# Tuning a nanobody against a clostridial DUF3343 protein

The target was a DUF3343 domain-containing protein from Clostridium, possibly a single domain of it. The site lay toward its C-terminus, where a helix ran through a loop into a strand, with the chain's final residues alongside.

Target sequence: MDKYYILVFNNTHEAMKAESVCKSEKIKPTMMPTPSYITKSCGISLKVDEIQFKNVKELINNEKFTIKSIYLKDKTSYCEVSI

Starting nanobody (VHH): EVQLLESGGGLVQAGDSLRLSCAASGRSISDYSMGWFRQAPGKEREFVAAIRRRAGDTYYADSVKGRFTISRDNAKNTVYLQMNSLKPEDTAIYYCAAIRSVLVSALLNPGKYEYWGQGTQVTVSS

The predicted pose of the binder on its target:
């Protein structure tokens, strides 16, 4: 699968909280370095595959954790995603 | 569907305080993140302050941090901007805006907001 979502945070506390909430909901995000094209953000991001993103979106919309922005990685392209 | 009406602007002296109000109608603001933006003549509209939908955390532009406070009263369906220690550089039309997103990047971006008020003029003389 070539598509995945990148969850971007303002700080490490937000990233750690998000990982904890996802794990409690049986979602397994992967920690990754924040891509260099995303500025003014925490250096740690979470990768979530396309299949799991539907569940993550619900957690975000219910304000279970704070998040700065979301990007969709599709092969060589990136775009910020609205939810 | 959401209609926003700002009030409380005016002409004040440097160092004075003003409180802006944004009365909403049509829908409850409890389902929206709310923001204040401003635009001075010849400049782009800029972010001032935002308050997140239900969590209620607040965000401020560096230029106003420590001087301005955003707050909301869901029972009155109203958002406020308390502006203290006003400077001539704060002179602008101030706009209230509403957005459904909870993403912090969206709250800071005027291009993401769905509903806007007509604005209220704040003029700070030296």
């Amino acid at each position: 699968m070539d598509k995945y979502y990148i969850l971007v945070f303002n700080n490490t506390h937000e990233a750690m909280k998000a990982e904890s909430v996802c794990k409690s909901e049986k979602i397994k995000p992967t920690m990754m370095p924040t891509p260099s094209y995303i500025t003014k953000s925490c250096g740690i991001s979470l990768k979530v595959d396309e299949i799991q993103f539907k569940n993550v979106k619900e957690l975000i919309n219910n304000e279970k954790f704070t998040i700065k922005s979301i990007y969709l990685k599709d092969k060589t392209s990136y775009c910020e995603v609205s939810i | 569907e959401v209609q926003l009406l700002e009030s409380g602007g005016g002409l004040v002296q440097a160092g004075d305080s003003l409180r802006l109000s944004c009365a909403a109608s049509g829908r409850s603001i409890s389902d929206y993140s709310m923001g204040w933006f401003r635009q001075a003549p010849g400049k782009e509209r800029e972010f001032v302050a935002a308050i997140r939908r239900r969590a209620g955390d607040t965000y401020y532009a560096d230029s106003v941090k420590g001087r301005f406070t955003i707050s909301r009263d869901n029972a009155k369906n109203t958002v406020y901007l308390q502006m203290n220690s006003l400077k001539p550089e704060d002179t602008a039309i101030y706009y209230c805006a509403a957005i459904r997103s909870v993403l912090v990047s969206a709250l800071l971006n005027p291009g993401k907001y769905e509903y806007w008020g007509q604005g209220t003029q704040v003029t700070v003389s030296s």

Numbering is sequential along each chain, without an antibody scheme. Initially, the binder's CDR2 faced target Asn61, Glu63 and Thr66. Its CDR3 made backbone hydrogen bonds with target Ile67 and Lys68, and also reached Ile60, Glu63, Ile70, Glu80 and Ile83.

All structures and binding outcomes were computed, not measured, resting on predicted complexes and their interface scores. Each mutant was built from the running best and compared with it. Mutations always refer to the binder.

## 1. p.Arg54Lys/p.Ser105Ala

In CDR2, Arg54 rested against target Glu63 and hydrogen-bonded to it through the backbone. In CDR3, Ser105 lay against target Lys68, paired backbones with it, and made further hydrogen bonds to that backbone and to Glu80.

The mutant was predicted to bind better and became the running best. Lys54 reproduced the arginine's contacts, while Ala105 kept only the backbone pairing and packing with Lys68. The serine hydroxyl thus seemed dispensable, though neither mutation could be credited separately.

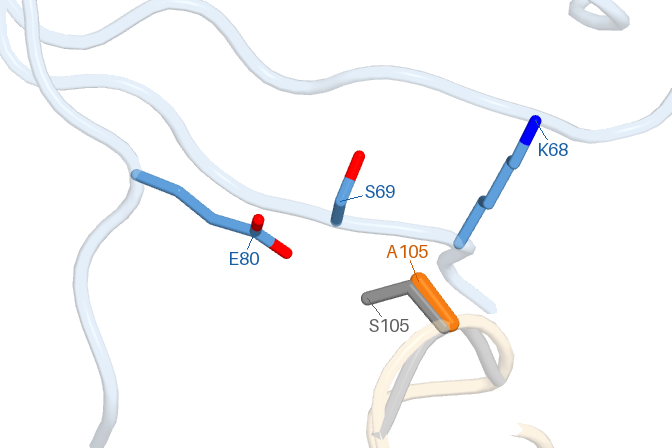
p.Ser105Ala beside target Lys68, Ser69 and Glu80, with the old side chain gray, the new one orange and target residues blue. In every panel, a dashed line is a polar contact in that particular model; the discussion ignores those that don't recur across predictions.

## 2. p.Ala55Gly/p.Leu103Gly/p.Ala106Leu

Ala55 in CDR2 made a backbone hydrogen bond to target Glu63. In CDR3, Leu103 nestled against target Ile70 and Ile83, while Ala106 had no consistent partner.

By the model, this mutant was far less likely to bind, and it could not be placed reliably. Stripping the leucine from a hydrophobic patch was a plausible cause, but glycine flexibility or added bulk at 106 could have contributed.

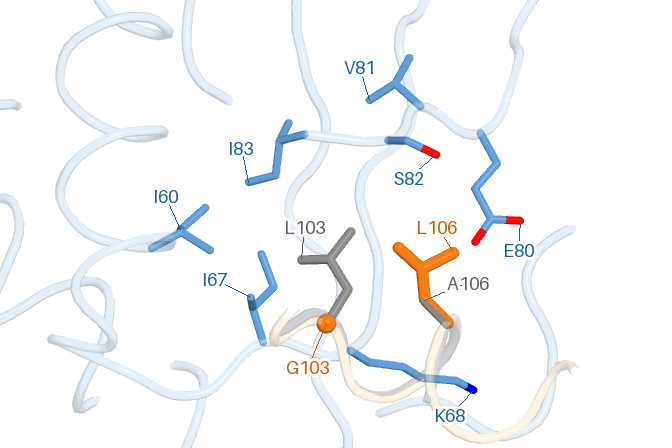
p.Leu103Gly/p.Ala106Leu overlaid on the earlier pose, near target Ile60, Ile67, Lys68 and Ile83.

## 3. p.Arg52Ser/p.Arg53Ser/p.Val104Ser

In CDR2, both arginines formed salt bridges with target Glu63. Arg52 also lay against and hydrogen-bonded to target Thr66, and Arg53 bonded to the Asn61 backbone. Val104 in CDR3 paired backbones with target Ile67 and Lys68 and leaned on the latter.

The modelled interaction got weaker. Ser52 hydrogen-bonded to Glu63, Ser53 hardly reached it, and Ser104 kept the pairing and bonded to target Asn10 but lost the Lys68 packing. Binder Ala55 settled against Glu63, and binder Asp57 bonded to Thr66 while approaching Glu63. Removing both positive charges as like charges drew together may have outweighed the new bonds.

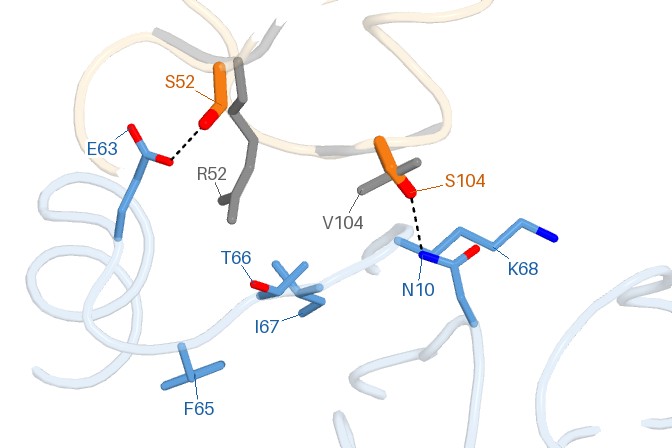
p.Val104Ser and p.Arg52Ser with target Asn10, Glu63, Thr66, Ile67 and Lys68.

## 4. p.Arg53Lys/p.Ala55Ser/p.Leu103Lys

Arg53 engaged target Asn61 and Glu63, the Ala55 backbone bonded to Glu63, and Leu103 sat against target Ile70 and Ile83.

The combination was expected to reduce affinity sharply and gave no dependable binding geometry. Lys103 was a natural suspect, since burying charge among isoleucines is costly, but it was not tested alone.

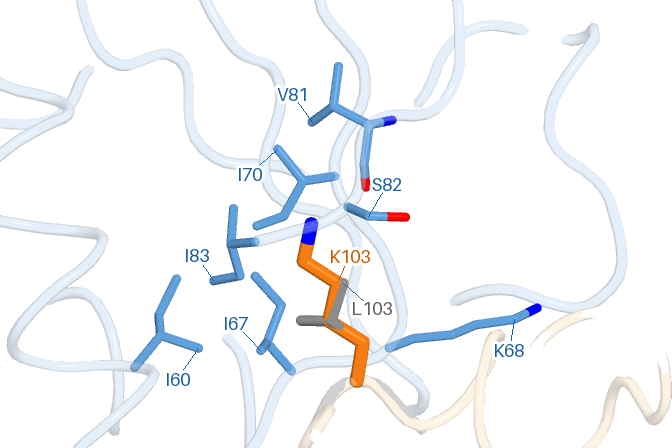
p.Leu103Lys superposed on the earlier pose, among target Ile60, Ile67, Ile70 and Ile83.

## 5. p.Arg53Lys

Here only Arg53 changed, the residue that bonded to the target's Asn61 backbone and salt-bridged Glu63.

Predicted binding was essentially unchanged, and the running best stood. Lys53 merely grazed Glu63, so the arginine's contacts appeared inessential. This pointed to positions 55 and 103 for the previous mutant's loss.

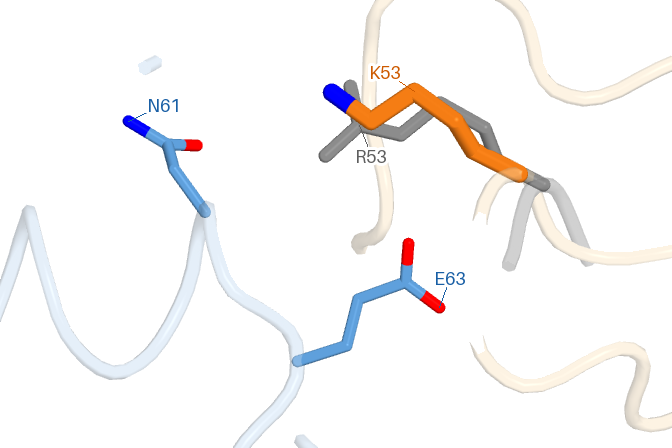
p.Arg53Lys next to target Asn61 and Glu63.

## 6. p.Val104Thr

Val104 paired its backbone with target Ile67 and Lys68, and its side chain rested on Lys68.

The threonine mutant was superior by the score and became the running best. Thr104 preserved the pairing, lay against and hydrogen-bonded to target Asn10, and added a bond to the Ile67 backbone. Meanwhile, binder Arg52 left Thr66 and leaned on Glu63. Threonine probably suited this polar spot by offering a hydroxyl while keeping valine's strand-favoring branched shape.

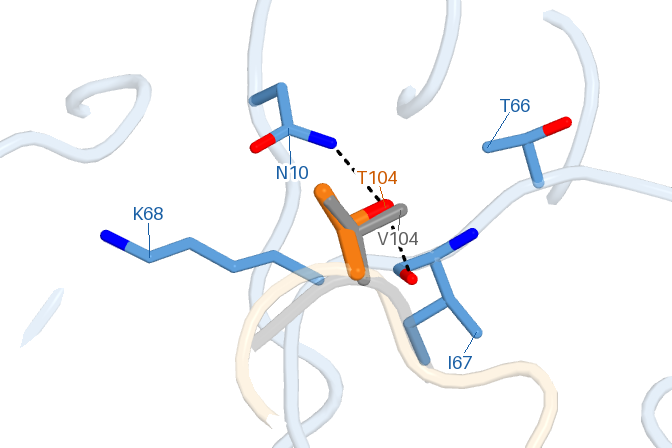
p.Val104Thr with target Asn10, Thr66, Ile67 and Lys68.

## 7. p.Ala55Arg

Ala55 met the target through a backbone hydrogen bond to Glu63.

With arginine there, the nanobody was predicted to bind much worse, and its position became uncertain. A positive charge near a glutamate might have looked attractive, but the long side chain probably could not fit where the backbone approached so closely.

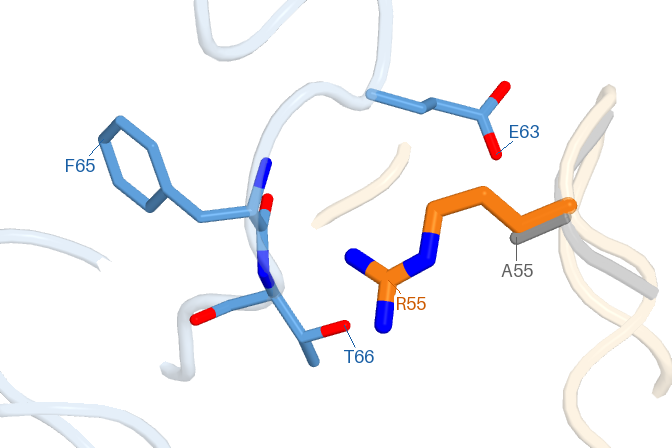
p.Ala55Arg laid onto the earlier pose, beside target Glu63, Phe65 and Thr66.

## 8. p.Leu103Ile

In the running best, Leu103 lay against target Ile70.

Its isomer was expected to reduce affinity. Ile103 touched both Ile70 and Ile83, and binder Lys112 gained a hydrogen bond to target Ser82, but binder Ala105 lost its packing against Lys68. Branching close to the backbone may have nudged CDR3 out of its fit, although the contacts alone did not clearly explain the loss.

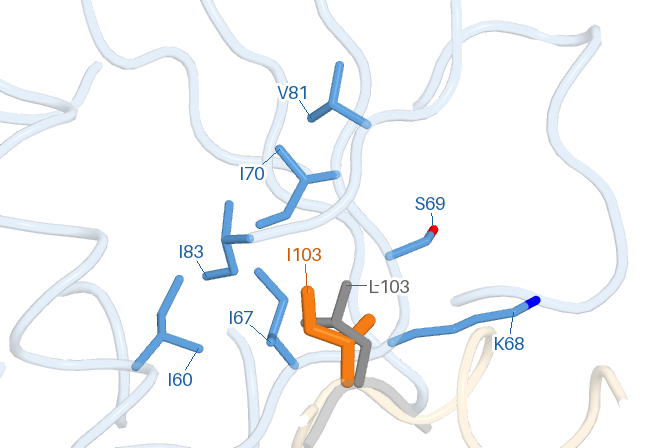
p.Leu103Ile among target Ile60, Ile67, Lys68, Ile70 and Ile83.

## 9. p.Lys54Ser/p.Asp57Gln/p.Tyr59Leu

All three positions were in CDR2. Lys54 lay against target Glu63 and bonded to it through the backbone, while Asp57 and Tyr59 only brushed target Thr66.

This mutant was inferior by the score. Ser54 kept the backbone bond and added another to Glu63, Gln57 bonded to Thr66, and Leu59 had no lasting contact. Binder Thr104 gained packing with Lys68, but Arg52 lost its packing with Glu63 and Arg53 its salt bridge. The new bonds may not have repaid the reduced packing around Glu63, though no single mutation could be blamed.

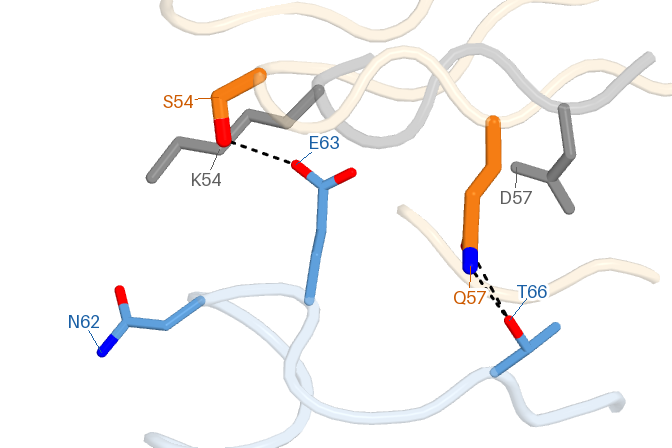
p.Lys54Ser and p.Asp57Gln facing target Asn62, Glu63 and Thr66.

## 10. p.Ala55Arg/p.Leu103Met

The Ala55 backbone bonded to target Glu63, and Leu103 contacted target Ile70.

The modelled interaction became far weaker, with no trustworthy arrangement of the chains. Arg55 had done the same alone, so the result said little about methionine.

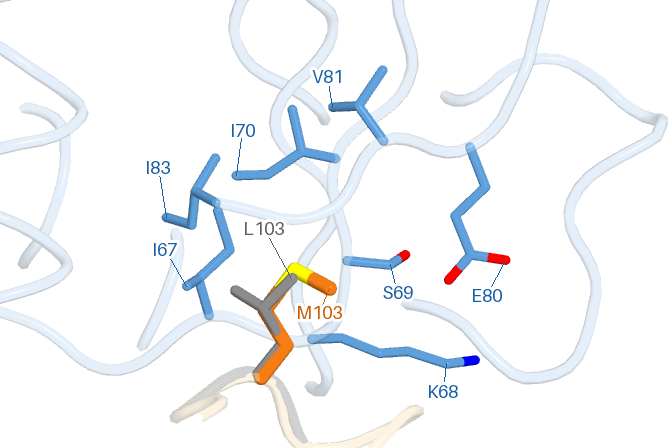
p.Leu103Met overlaid on the earlier pose, near target Ile67, Ser69, Ile70 and Ile83.

## 11. p.Arg52Ser

By now, Arg52 simply leaned on target Glu63.

Serine left the mutant about as likely to bind, by the model, and was not carried forward. Ser52 hydrogen-bonded to Glu63, binder Arg53 and Lys54 gained bonds to target Asn61 and Asn62 respectively, and Ala55 settled against Glu63. In exchange, Arg53 lost its salt bridge, and Thr104 lost its Asn10 packing and extra Ile67 bond. Gains and losses apparently cancelled.

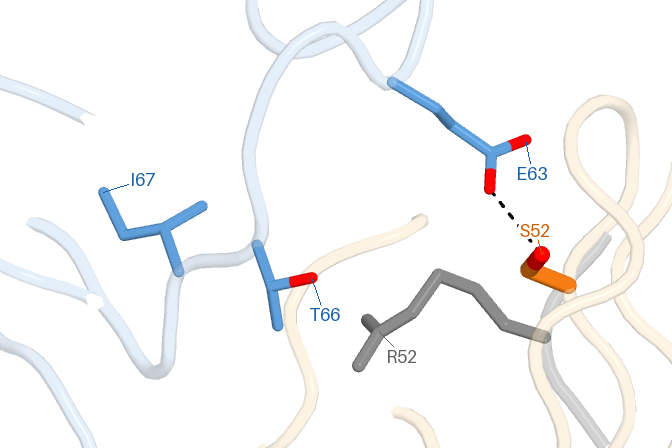
p.Arg52Ser with target Glu63, Thr66 and Ile67.

## 12. p.Arg52Thr/p.Arg53His/p.Leu103Met

Arg52 rested on target Glu63, Arg53 salt-bridged it and bonded to the Asn61 backbone, and Leu103 touched target Ile70.

Predicted binding was much worse, and the model found no convincing complex. As in mutant 3, both arginines were gone, so CDR2 may have kept too little positive charge near Glu63. The shapes of the replacements could also have mattered.

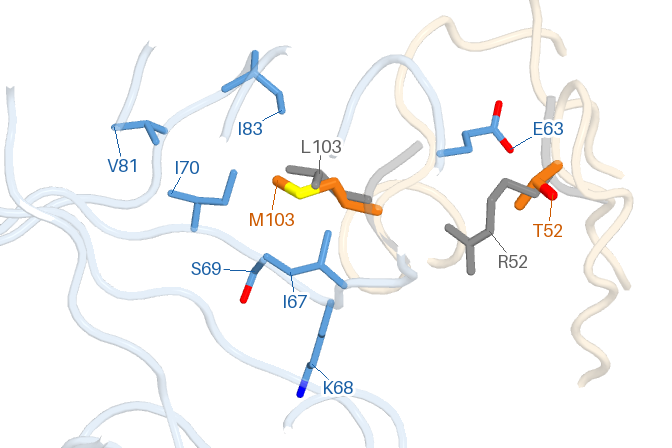
p.Leu103Met and p.Arg52Thr superposed on the earlier pose, with target Glu63, Ile67 and Ile70.

## 13. p.Arg53Thr/p.Leu103Ile

Arg53 reached target Asn61 and Glu63, while Leu103 sat against target Ile70.

Together, the mutations were expected to reduce affinity greatly, and the binding mode was unresolved. Ile103 alone had cost less, suggesting that a short, uncharged residue at 53 compounded the penalty.

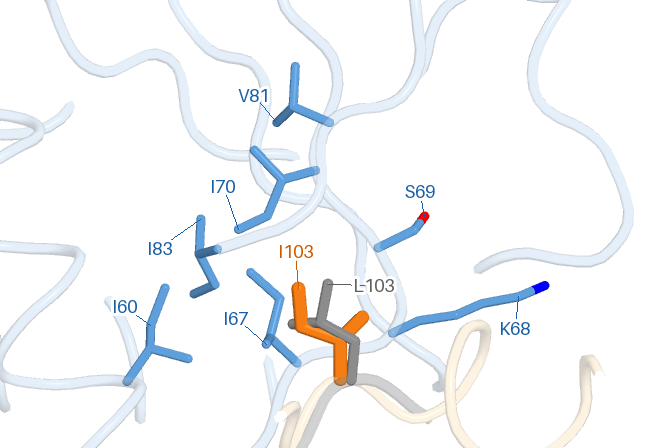
p.Leu103Ile near target Ile60, Ile67, Ile70 and Ile83.

## 14. p.Leu103Met

Methionine alone now replaced the leucine that contacted target Ile70.

The mutant was comparable by the score, so the running best stayed. Met103 spread across target Ile67, Ser69 and Ile70. Its flexible, unbranched side chain seemed to fit the hydrophobic patch, though wider contact brought no clear gain. Methionine was therefore unlikely to explain mutants 10 and 12 by itself.

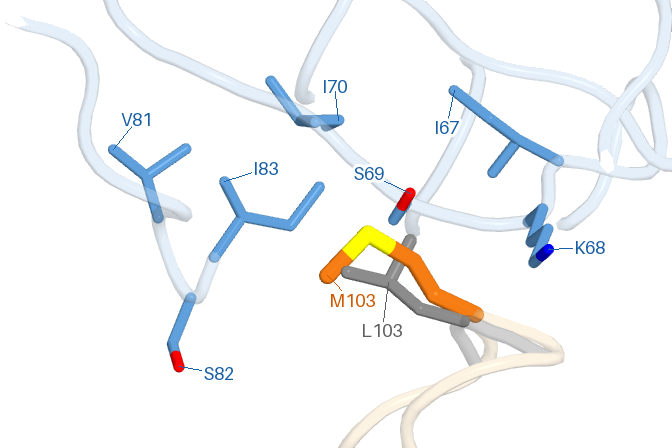
p.Leu103Met beside target Ile67, Ser69, Ile70 and Ile83.

## 15. p.Arg52Leu/p.Thr104Pro/p.Ala105Leu

Arg52 leaned on target Glu63. Thr104 engaged target Asn10 and paired backbones with Ile67 and Lys68, and Ala105 paired with and lay against Lys68.

The model made this mutant far less likely to bind and could not dock it with confidence. Proline lacks an amide hydrogen and probably disrupted the pairing, while Leu105 may have crowded it and Leu52 offered Glu63 no polar partner. These effects were not separated.

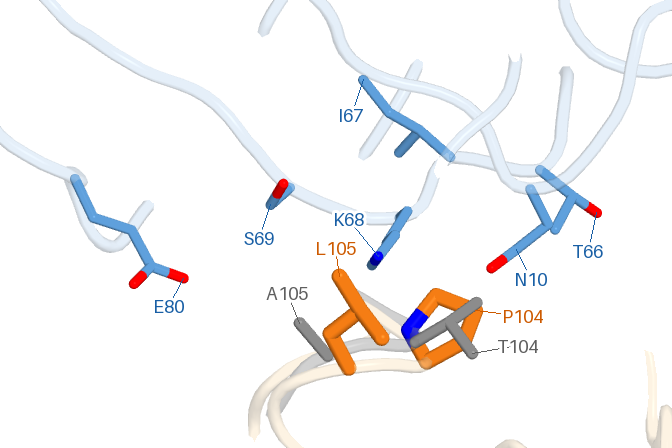
p.Thr104Pro/p.Ala105Leu laid onto the earlier pose, near target Asn10, Ile67, Lys68 and Glu80.

## 16. p.Arg52Ser/p.Asp57Tyr/p.Leu103Met

Arg52 rested on target Glu63, Asp57 scarcely reached target Thr66, and Leu103 contacted target Ile70.

The modelled interaction got stronger, making this the running best. Ser52 bonded to Glu63, Tyr57 lay against Thr66, and Met103 covered Ile67, Ser69 and Ile70. Much as in mutant 11, binder Arg53 traded its salt bridge for a bond to Asn61, Lys54 bonded to Asn62, now also resting on it, and Thr104 lost its Asn10 packing and extra Ile67 bond.

Ser52 and Met103 had each been neutral alone. Tyr57, which added packing and removed a negative charge near Glu63, was thus a plausible contributor, but it was never isolated and the three may have cooperated.

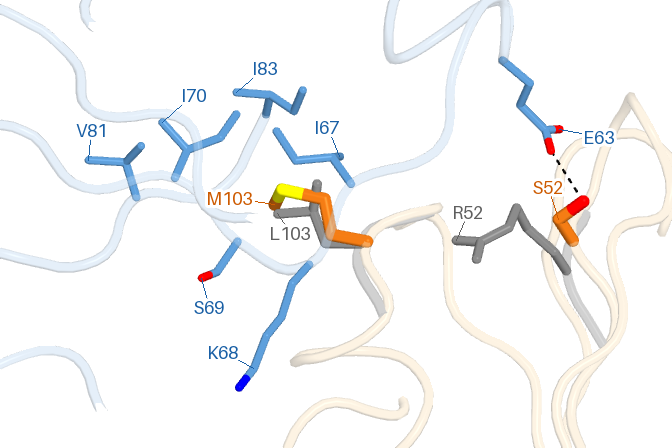
p.Leu103Met and p.Arg52Ser with target Glu63, Ile67, Ser69 and Ile70.

## 17. p.Ser52Arg/p.Thr104Gln/p.Ala105His

Ser52 hydrogen-bonded to target Glu63 and Thr104 to target Asn10. Thr104 and Ala105 also made the backbone pairing along target Ile67 and Lys68.

This mutant was far inferior by the score and had no well-defined placement. Arginine had been acceptable at 52 before, though not alongside Tyr57, so the likelier cause was larger side chains at 104 and 105 crowding the paired backbones.

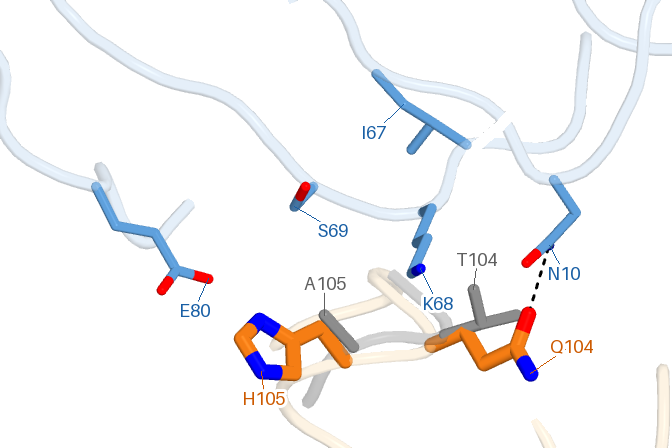
p.Ala105His and p.Thr104Gln overlaid on the earlier pose, near target Asn10, Ile67, Lys68 and Glu80.

## The resulting design and the target's preferences

Mutant 16 was the overall best, with a confidently modelled interface and far better predicted binding than the start. It carried p.Arg52Ser/p.Arg54Lys/p.Asp57Tyr/p.Leu103Met/p.Val104Thr/p.Ser105Ala.

Final sequence: EVQLLESGGGLVQAGDSLRLSCAASGRSISDYSMGWFRQAPGKEREFVAAISRKAGYTYYADSVKGRFTISRDNAKNTVYLQMNSLKPEDTAIYYCAAIRSVMTAALLNPGKYEYWGQGTQVTVSS

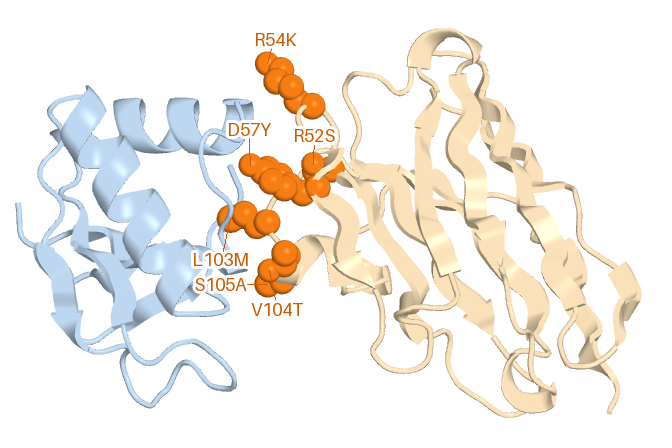
The whole final complex, with the target pale blue, the binder pale orange and side chains differing from the start as orange spheres.

In CDR3, the predictions favored backbone pairing with target Ile67 and Lys68 through compact residues: threonine at binder position 104, reaching target Asn10, and alanine at 105. They favored leucine or methionine at 103 against target Ile70, with isoleucine less suitable. Binder Val102 contacted target Ile60 and Glu63 but was never varied.

In CDR2, they favored hydrogen bonding to target Asn61, Asn62 and Glu63, with no salt bridge required. That meant serine or arginine at 52, arginine or lysine at 53, lysine at 54 and alanine at 55. The best combination also laid Tyr57 against target Thr66.

The clearest thing to avoid was arginine at 55. On evidence from combined mutations only, the predictions also disfavored glycine or lysine at 103, proline at 104, bulk at 104 and 105, and loss of the positive charge at both 52 and 53.